The binder, a nanobody, covers a mostly helical surface of an iron chaperone from Allomuricauda, including a long helix near the end of the chain and the loops around it.

Target sequence: MDKKKFKTVDAYFQSVPKHALERMEIIRKTLKEVAPLAEEVISYNMPALRYHGILMYYAAYEKHIGFYAVPSTHKNFSKELSSYKTGKGSVQFPHDQDFPLELIKRMAAFRYQEKLDEVSG

Starting binder sequence: QWQLVESGGGLVQAGGSLRLSCTASGFGDSRLNMGWYRQTAGNEREWVAFIFRLDVILYADSVKGRFTISRDNAKNTVYLQMNSLKPEDTAVYYCATVVDIGGKAPRYWGQGTPVTVSS

Predicted starting complex, target first:
């Protein structure tokens, strides 16, 4: 199947399915507010935040939102993530469960703080 | 001129409590986070607790449930309430903040306030 390639996050959001749009808009706003020096970019054909490298990614899928904040972040939150499907640096947040916005905020802040520590000395 | 002024360190017996404070001046609305590191002799500074925009708070695992970070925005002050102190909490505690200056994120440090927890 051909996949549409996105050049901007705004273009990606125009293709987000209706049932995921509210959560995707909330996560987009939230990540930018938590990591205000990060710029929005497309990476691996999905929205990402970049600040001296990629901080995190997120994407809408049919049954979940995927969130990717690198392995060190996901390891730090492994207990809180134990009820979700996870990879080494990824987690799935199903549309049919409560959206854990406070957990997402803390994961994003952790990843941002990690990068701030690397570049701030 | 920017300043971070710390207070509240001292000597306390194990199981006791201390409250650290850190007042920031000269940063305006440009602070991205504010919080605490600590350093024991011969080791690198380790982060302890931070408060970010949107009242997002992070704690190191070693202090969760015992330490509480809070802030008073009117006073530009961050507090670290340290309860149930253990000898391994003995360290110099440094206030720190990261500031948005033209998209750069320099970090500023306080002078450090020593905390000694005796057994």
């Amino acid at each position: 199947m051909d996949k549409k390639k996105f050049k901007t996050v705004d273009a990606y959001f125009q293709s987000v399915p209706k049932h995921a749009l509210e959560r995707m808009e909330i996560i987009r706003k939230t990540l930018k507010e938590v990591a205000p020096l990060a710029e929005e970019v497309i990476s691996y054909n999905m929205p990402a935040l970049r600040y001296h490298g990629i901080l995190m990614y997120y994407a809408a899928y049919e049954k979940h939102i995927g969130f990717y904040a690198v392995p060190s972040t996901h390891k730090n939150f492994s207990k809180e993530l134990s009820s979700y499907k996870t990879g080494k640096g990824s987690v799935q947040f199903p549309h049919d469960q409560d959206f854990p916005l406070e957990l997402i905020k803390r994961m994003a802040a952790f990843r941002y703080q990690e990068k701030l520590d690397e570049v701030s000395g | 001129q920017w300043q971070l002024v710390e207070s509240g360190g001292g000597l306390v017996q194990a199981g006791g409590s201390l409250r650290l404070s850190c007042t920031a001046s000269g940063f305006g609305d440009s602070r991205l986070n504010m919080g605490w590191y600590r350093q024991t002799a011969g080791n690198e500074r380790e982060w302890v607790a931070f408060i970010f925009r949107l009242d997002v708070i992070l704690y190191a695992d070693s202090v969760k449930g015992r330490f509480t970070i809070s802030r008073d925005n009117a006073k530009n002050t961050v507090y670290l309430q340290m309860n149930s102190l253990k000898p391994e909490d003995t360290a110099v505690y440094y206030c720190a903040t990261v500031v948005d200056i033209g998209g750069k994120a320099p970090r500023y440090w306080g002078q450090g306030t020593p905390v000694t927890v005796s057994s």

All structures and effects here come from computation, not experiment. Residues are numbered sequentially along each chain, not by an antibody scheme. Each mutant makes one swap in the binder and is compared with the running best, initially the starting sequence.

Problem: Binder K104, in CDR3, only grazes target L37. Would K104I strengthen the binder's grip?

Solution: No, it weakens the predicted grip. The mutant cannot be placed on the target with confidence, so no contacts explain the loss.

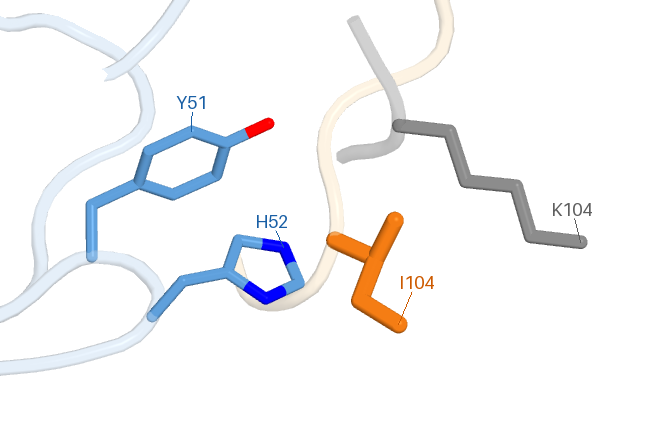
K104I beside target Y51 and H52, with the old side chain in gray, the new one in orange and target residues in blue. Only one of the repeated predictions is pictured each time, with dashes for its possible hydrogen bonds; a bond that most other predictions lack is treated as absent in the text.

Problem: K104F replaces the same lysine, at the fringe of target L37, with an aromatic ring. Does it tend to improve or spoil binding?

Solution: It tends to spoil predicted binding, and again no reliable pose emerges. Both hydrophobic replacements lose, which suggests that this position prefers a polar side chain. K104 stays.

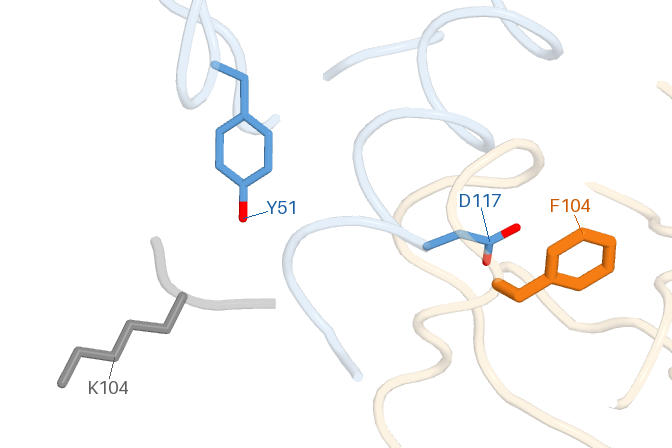
K104F laid onto the earlier design's pose, with target Y51 and D117.

Problem: Binder P106, in CDR3, has no lasting contact with the target. What is the binding outcome of P106S?

Solution: A predicted improvement, and the new running best. Serine brushes target S120. Binder F50 now rests against target Q113, while binder A105 loses its backbone hydrogen bond to S120. Removing proline's rigid ring may let the loop settle differently.

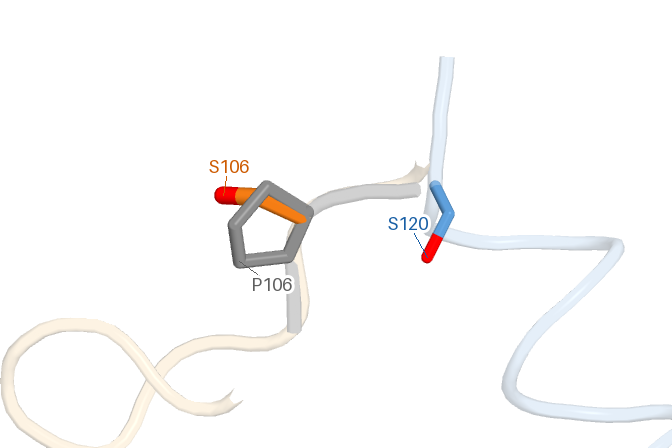
P106S beside target S120.

Problem: Binder V98, in CDR3, just reaches target L116 and S120. Is V98F a gain or a loss for binding?

Solution: Seemingly a gain, as computed, and it joins P106S in the running best. Phenylalanine packs against both residues, so its larger ring probably fills space that valine leaves open at the end of the helix.

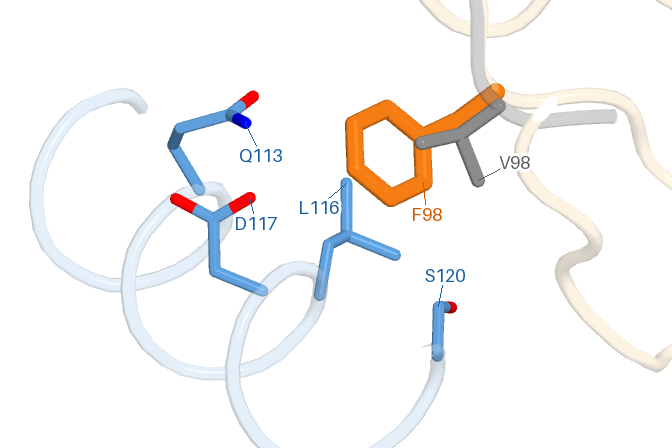
V98F with target Q113, L116, D117 and S120.

Problem: Binder F52, in CDR2, lies against A109 and Q113 on the target helix. Would you keep F52R or drop it?

Solution: Drop it; predicted binding suffers badly. No dependable pose shows why, but a charged arginine is plausibly a poor substitute for a ring covering the small, nonpolar A109.

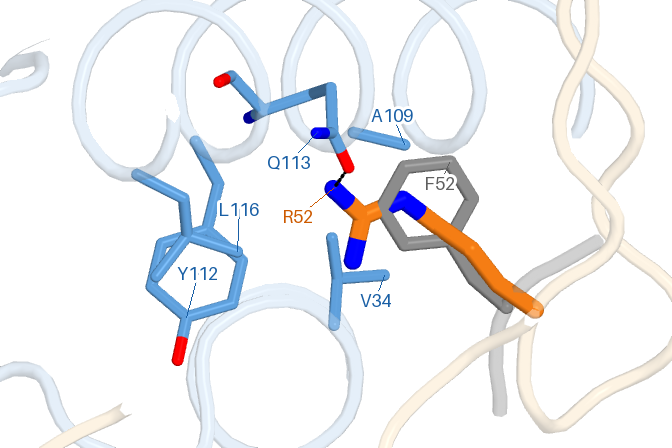
F52R with target V34, A109, Y112, Q113 and L116.

Problem: Binder L32, in CDR1, leans on target loop residues P36 and L37. Does L32T strengthen, weaken or preserve binding?

Solution: It strengthens binding, by this prediction, and enters the running best. Threonine makes no steady contact itself, but binder F52 gains target Y112, binder L54 gains target T30, and binder A105 gains target Y51. Leucine's shape may have hindered the fit of the surrounding loops.

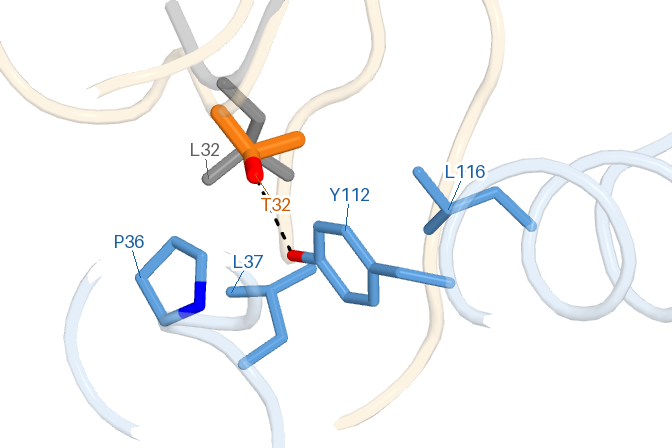
L32T with target P36, L37, Y112 and L116.

Problem: Binder F52 now covers target A109, Y112 and Q113. Would F52M tighten the grip?

Solution: No, the modelled grip weakens. Methionine keeps A109 and Q113 but misses Y112. Binder Y37 loses its hydrogen bond to Q113, and the packing on target T30 and Y51 disappears. New contacts, from binder W47 to target F110 and binder R53 to the backbone of target E33, do not compensate. The site seems to want a flat ring as well as hydrophobicity.

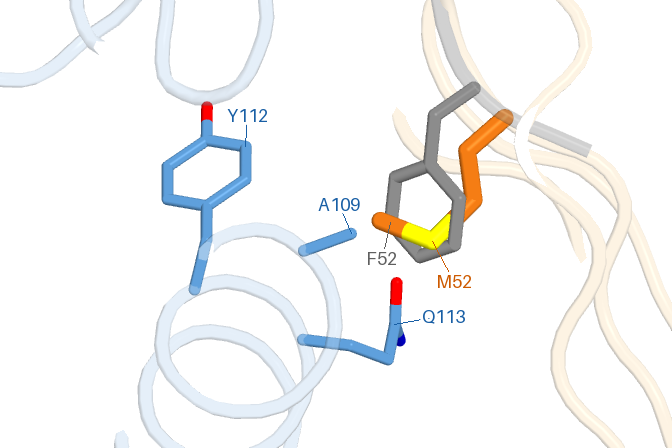
F52M with target A109, Y112 and Q113.

Problem: Binder V56, in CDR2, sits against target K105 and R106. Is V56Y likely to improve or spoil binding?

Solution: It is predicted to spoil it severely. The mutant has no trustworthy pose, though tyrosine may simply be too bulky for the space valine occupies beside the helix.

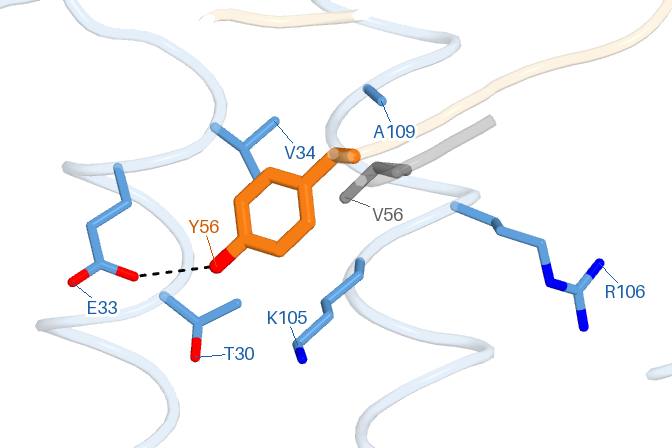
V56Y with target T30, E33, V34, K105, R106 and A109.

Problem: Binder T32 has no stable partner on the target. What does T32W do to binding?

Solution: It reduces predicted binding. Tryptophan reaches target P36, Y112 and L116, but binder F52, R53 and L54 lose their packing on target Y112, E33 and T30, respectively. The large ring appears to make its contacts at the expense of CDR2.

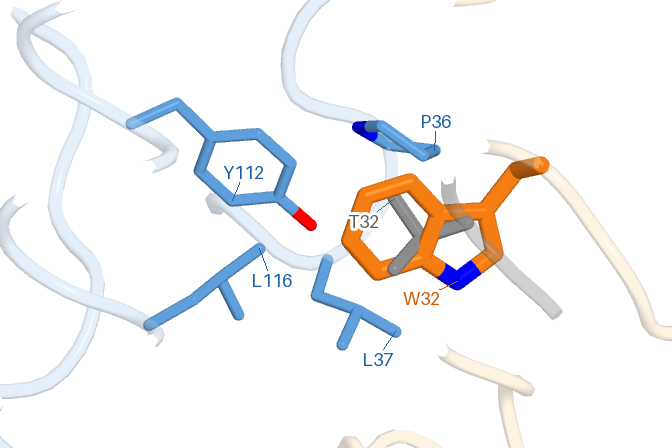
T32W with target P36, L37, Y112 and L116.

Problem: Binder L58, in CDR2, nestles against target R106, A109 and F110. Would you call L58F a gain or a loss?

Solution: A large predicted loss. Phenylalanine keeps those partners and adds target F77, and the backbone of binder I57 hydrogen-bonds to R106. However, binder Y37 loses its hydrogen bond to target Q113, and binder F52 leaves target Y112. The extra bulk may shift the binder along the helix.

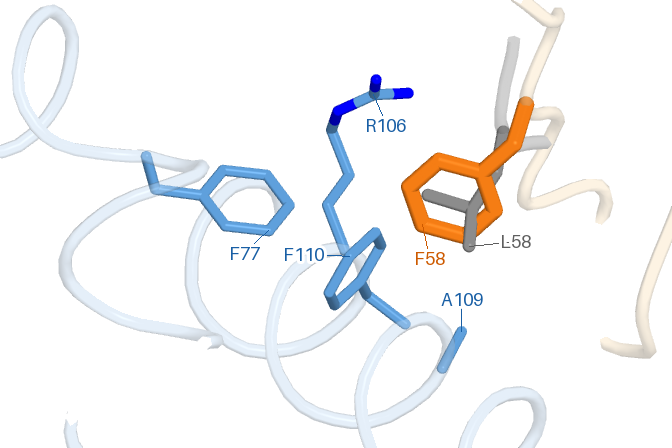
L58F with target F77, R106, A109 and F110.

Problem: Binder F98 presses on target L116 and S120. Should F98M be kept or dropped?

Solution: Dropped; computed binding falls sharply. Methionine touches the same pair, binder T32 picks up target P36 and L37, and binder F52 loses target Y112. These changes hardly explain so large a fall, but a broad, rigid ring may fit here better than either methionine or valine.

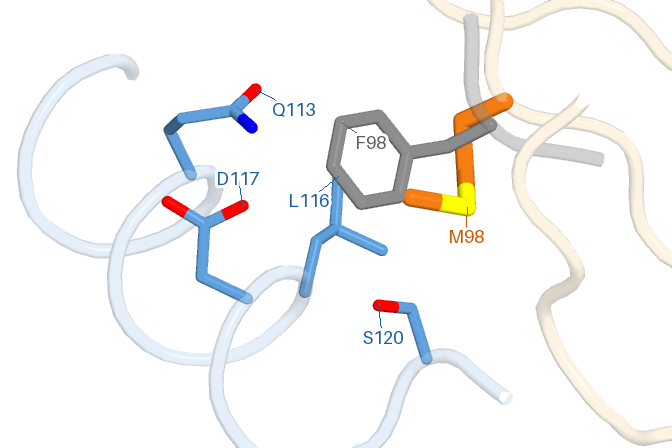
F98M with target Q113, L116, D117 and S120.

Problem: L58K puts a lysine where binder L58 meets target R106, A109 and F110. Does it strengthen, weaken or preserve binding?

Solution: It greatly weakens binding, by this prediction, and leaves the pose uncertain. A positive charge probably sits badly on a nonpolar patch next to R106. Taken with L58F, this suggests that both size and chemistry matter here.

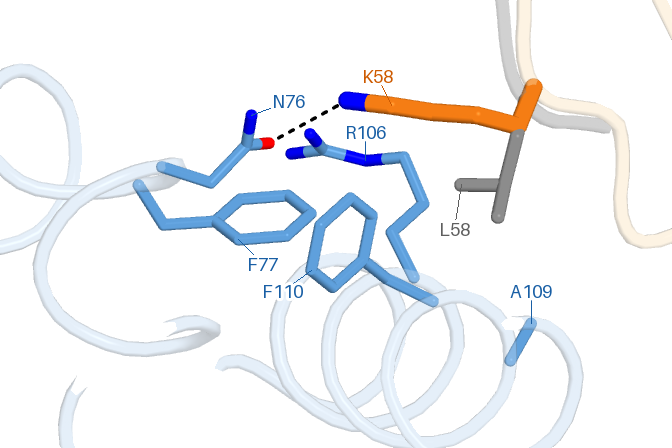
L58K with target N76, F77, R106, A109 and F110.

Problem: Binder R53, in CDR2, rests on target E33 and P36. Would R53P strengthen the grip?

Solution: No, predicted binding stays roughly where it was, and the running best keeps R53. Proline only skims target E33 and V34, so the arginine's packing may contribute little.

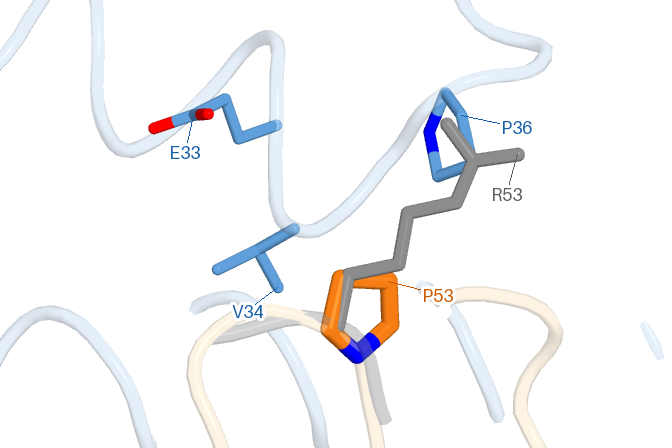
R53P with target E33, V34 and P36.

Problem: T32E adds a negative charge where binder T32 makes no persistent contact. Does it tend to improve or spoil binding?

Solution: It tends to spoil it in the model. Glutamate scarcely reaches target P36, while binder F52 and L54 lose target Y112 and T30. A carboxylate is probably ill suited to these largely nonpolar surroundings.

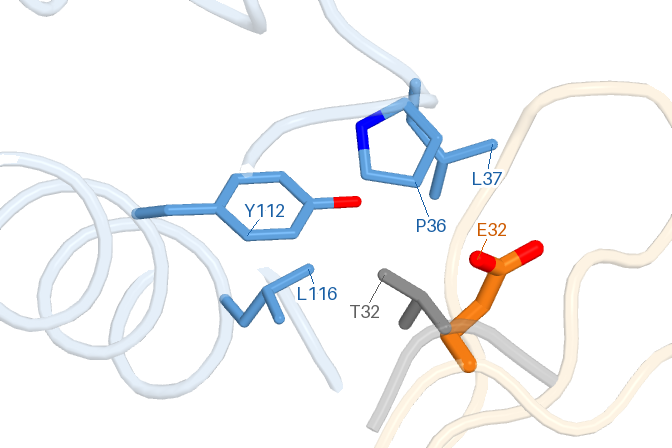
T32E with target P36, L37, Y112 and L116.

Problem: The same threonine, without a steady target partner, becomes isoleucine. What is the binding outcome of T32I?

Solution: No meaningful shift is predicted, so T32 stays. Isoleucine contacts target P36, L37 and Y112, and binder W47 gains target F110, while binder F52 and A105 lose target Y112 and Y51. Threonine and isoleucine both branch next to the backbone, unlike leucine, tryptophan and glutamate, so that shape may matter more than any particular contact.

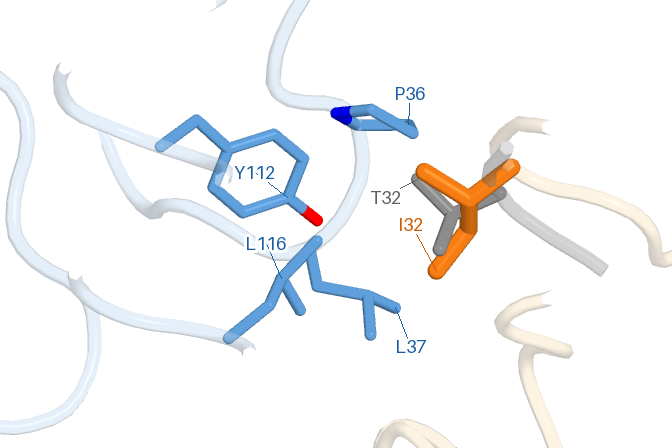
T32I with target P36, L37, Y112 and L116.

Problem: Binder N33, in CDR1, hydrogen-bonds to target Q113. Is N33Y a gain or a loss?

Solution: Seemingly a loss, as modelled. Tyrosine lies against target Q113 and L116 without making that bond. Added packing apparently cannot replace a well-placed polar partner for the glutamine.

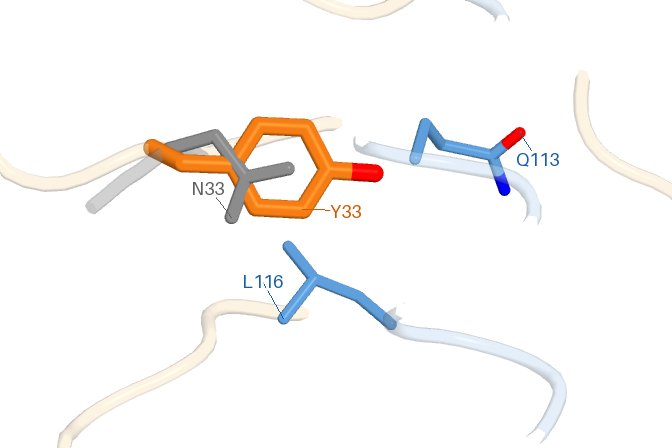
N33Y with target Q113 and L116.

Problem: Binder D100, in CDR3, sits against target L37. Would you keep D100F or drop it?

Solution: Drop it; predicted binding suffers heavily. Phenylalanine still rests on L37, so the contacts do not explain the result. Aspartate's small size or charge may help CDR3 hold its shape.

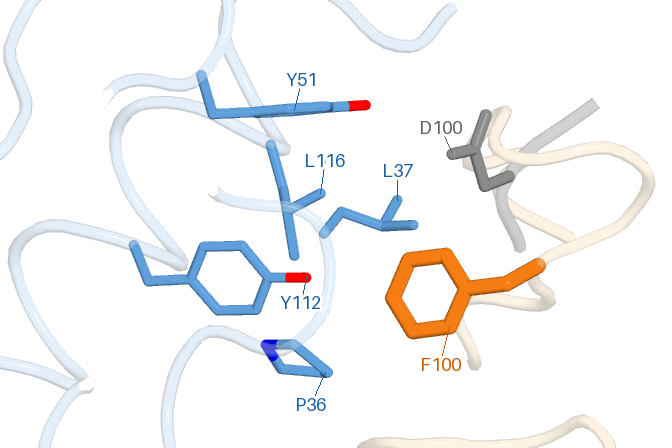
D100F with target P36, L37, Y51, Y112 and L116.

The best design overall is L32T/V98F/P106S. It has a confidently modelled interface and is predicted to bind far better than the start.

Final binder sequence: QWQLVESGGGLVQAGGSLRLSCTASGFGDSRTNMGWYRQTAGNEREWVAFIFRLDVILYADSVKGRFTISRDNAKNTVYLQMNSLKPEDTAVYYCATFVDIGGKASRYWGQGTPVTVSS

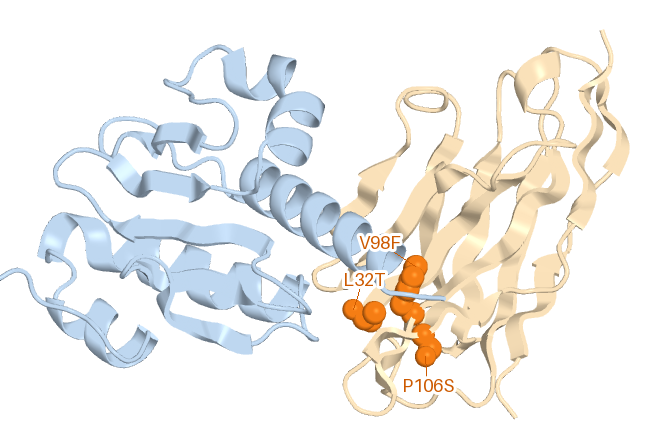
The whole final complex, with the target in pale blue, the binder in pale orange and the L32T/V98F/P106S side chains as orange spheres.

The predictions favor a binder that follows the target helix from K105 to D117 with closely fitted nonpolar side chains. On the binder, that means a small valine at 56 against target K105 and R106, leucine at 58 against target R106, A109 and F110, phenylalanine at 52 over target A109, Y112 and Q113, and another phenylalanine at 98 against target L116 and S120.

Polar contacts complete the modelled interface. Binder N33 and Y37 both hydrogen-bond to target Q113, and target D117 takes a hydrogen bond from Y37 and a salt bridge from binder R107, although only N33 is varied among these. In the binder's loops, the predictions favor threonine or isoleucine at 32, serine over proline at 106, and keeping D100 and K104, while position 53 tolerates proline.

They disfavor added aromatic bulk at binder positions 32, 33, 56, 58 and 100, positive charge at 52 or 58, negative charge at 32, hydrophobic residues at 104, and methionine in place of F52 or F98. A side chain that touches more of the target can still lower predicted binding, so each swap is best judged by its effect on the whole interface.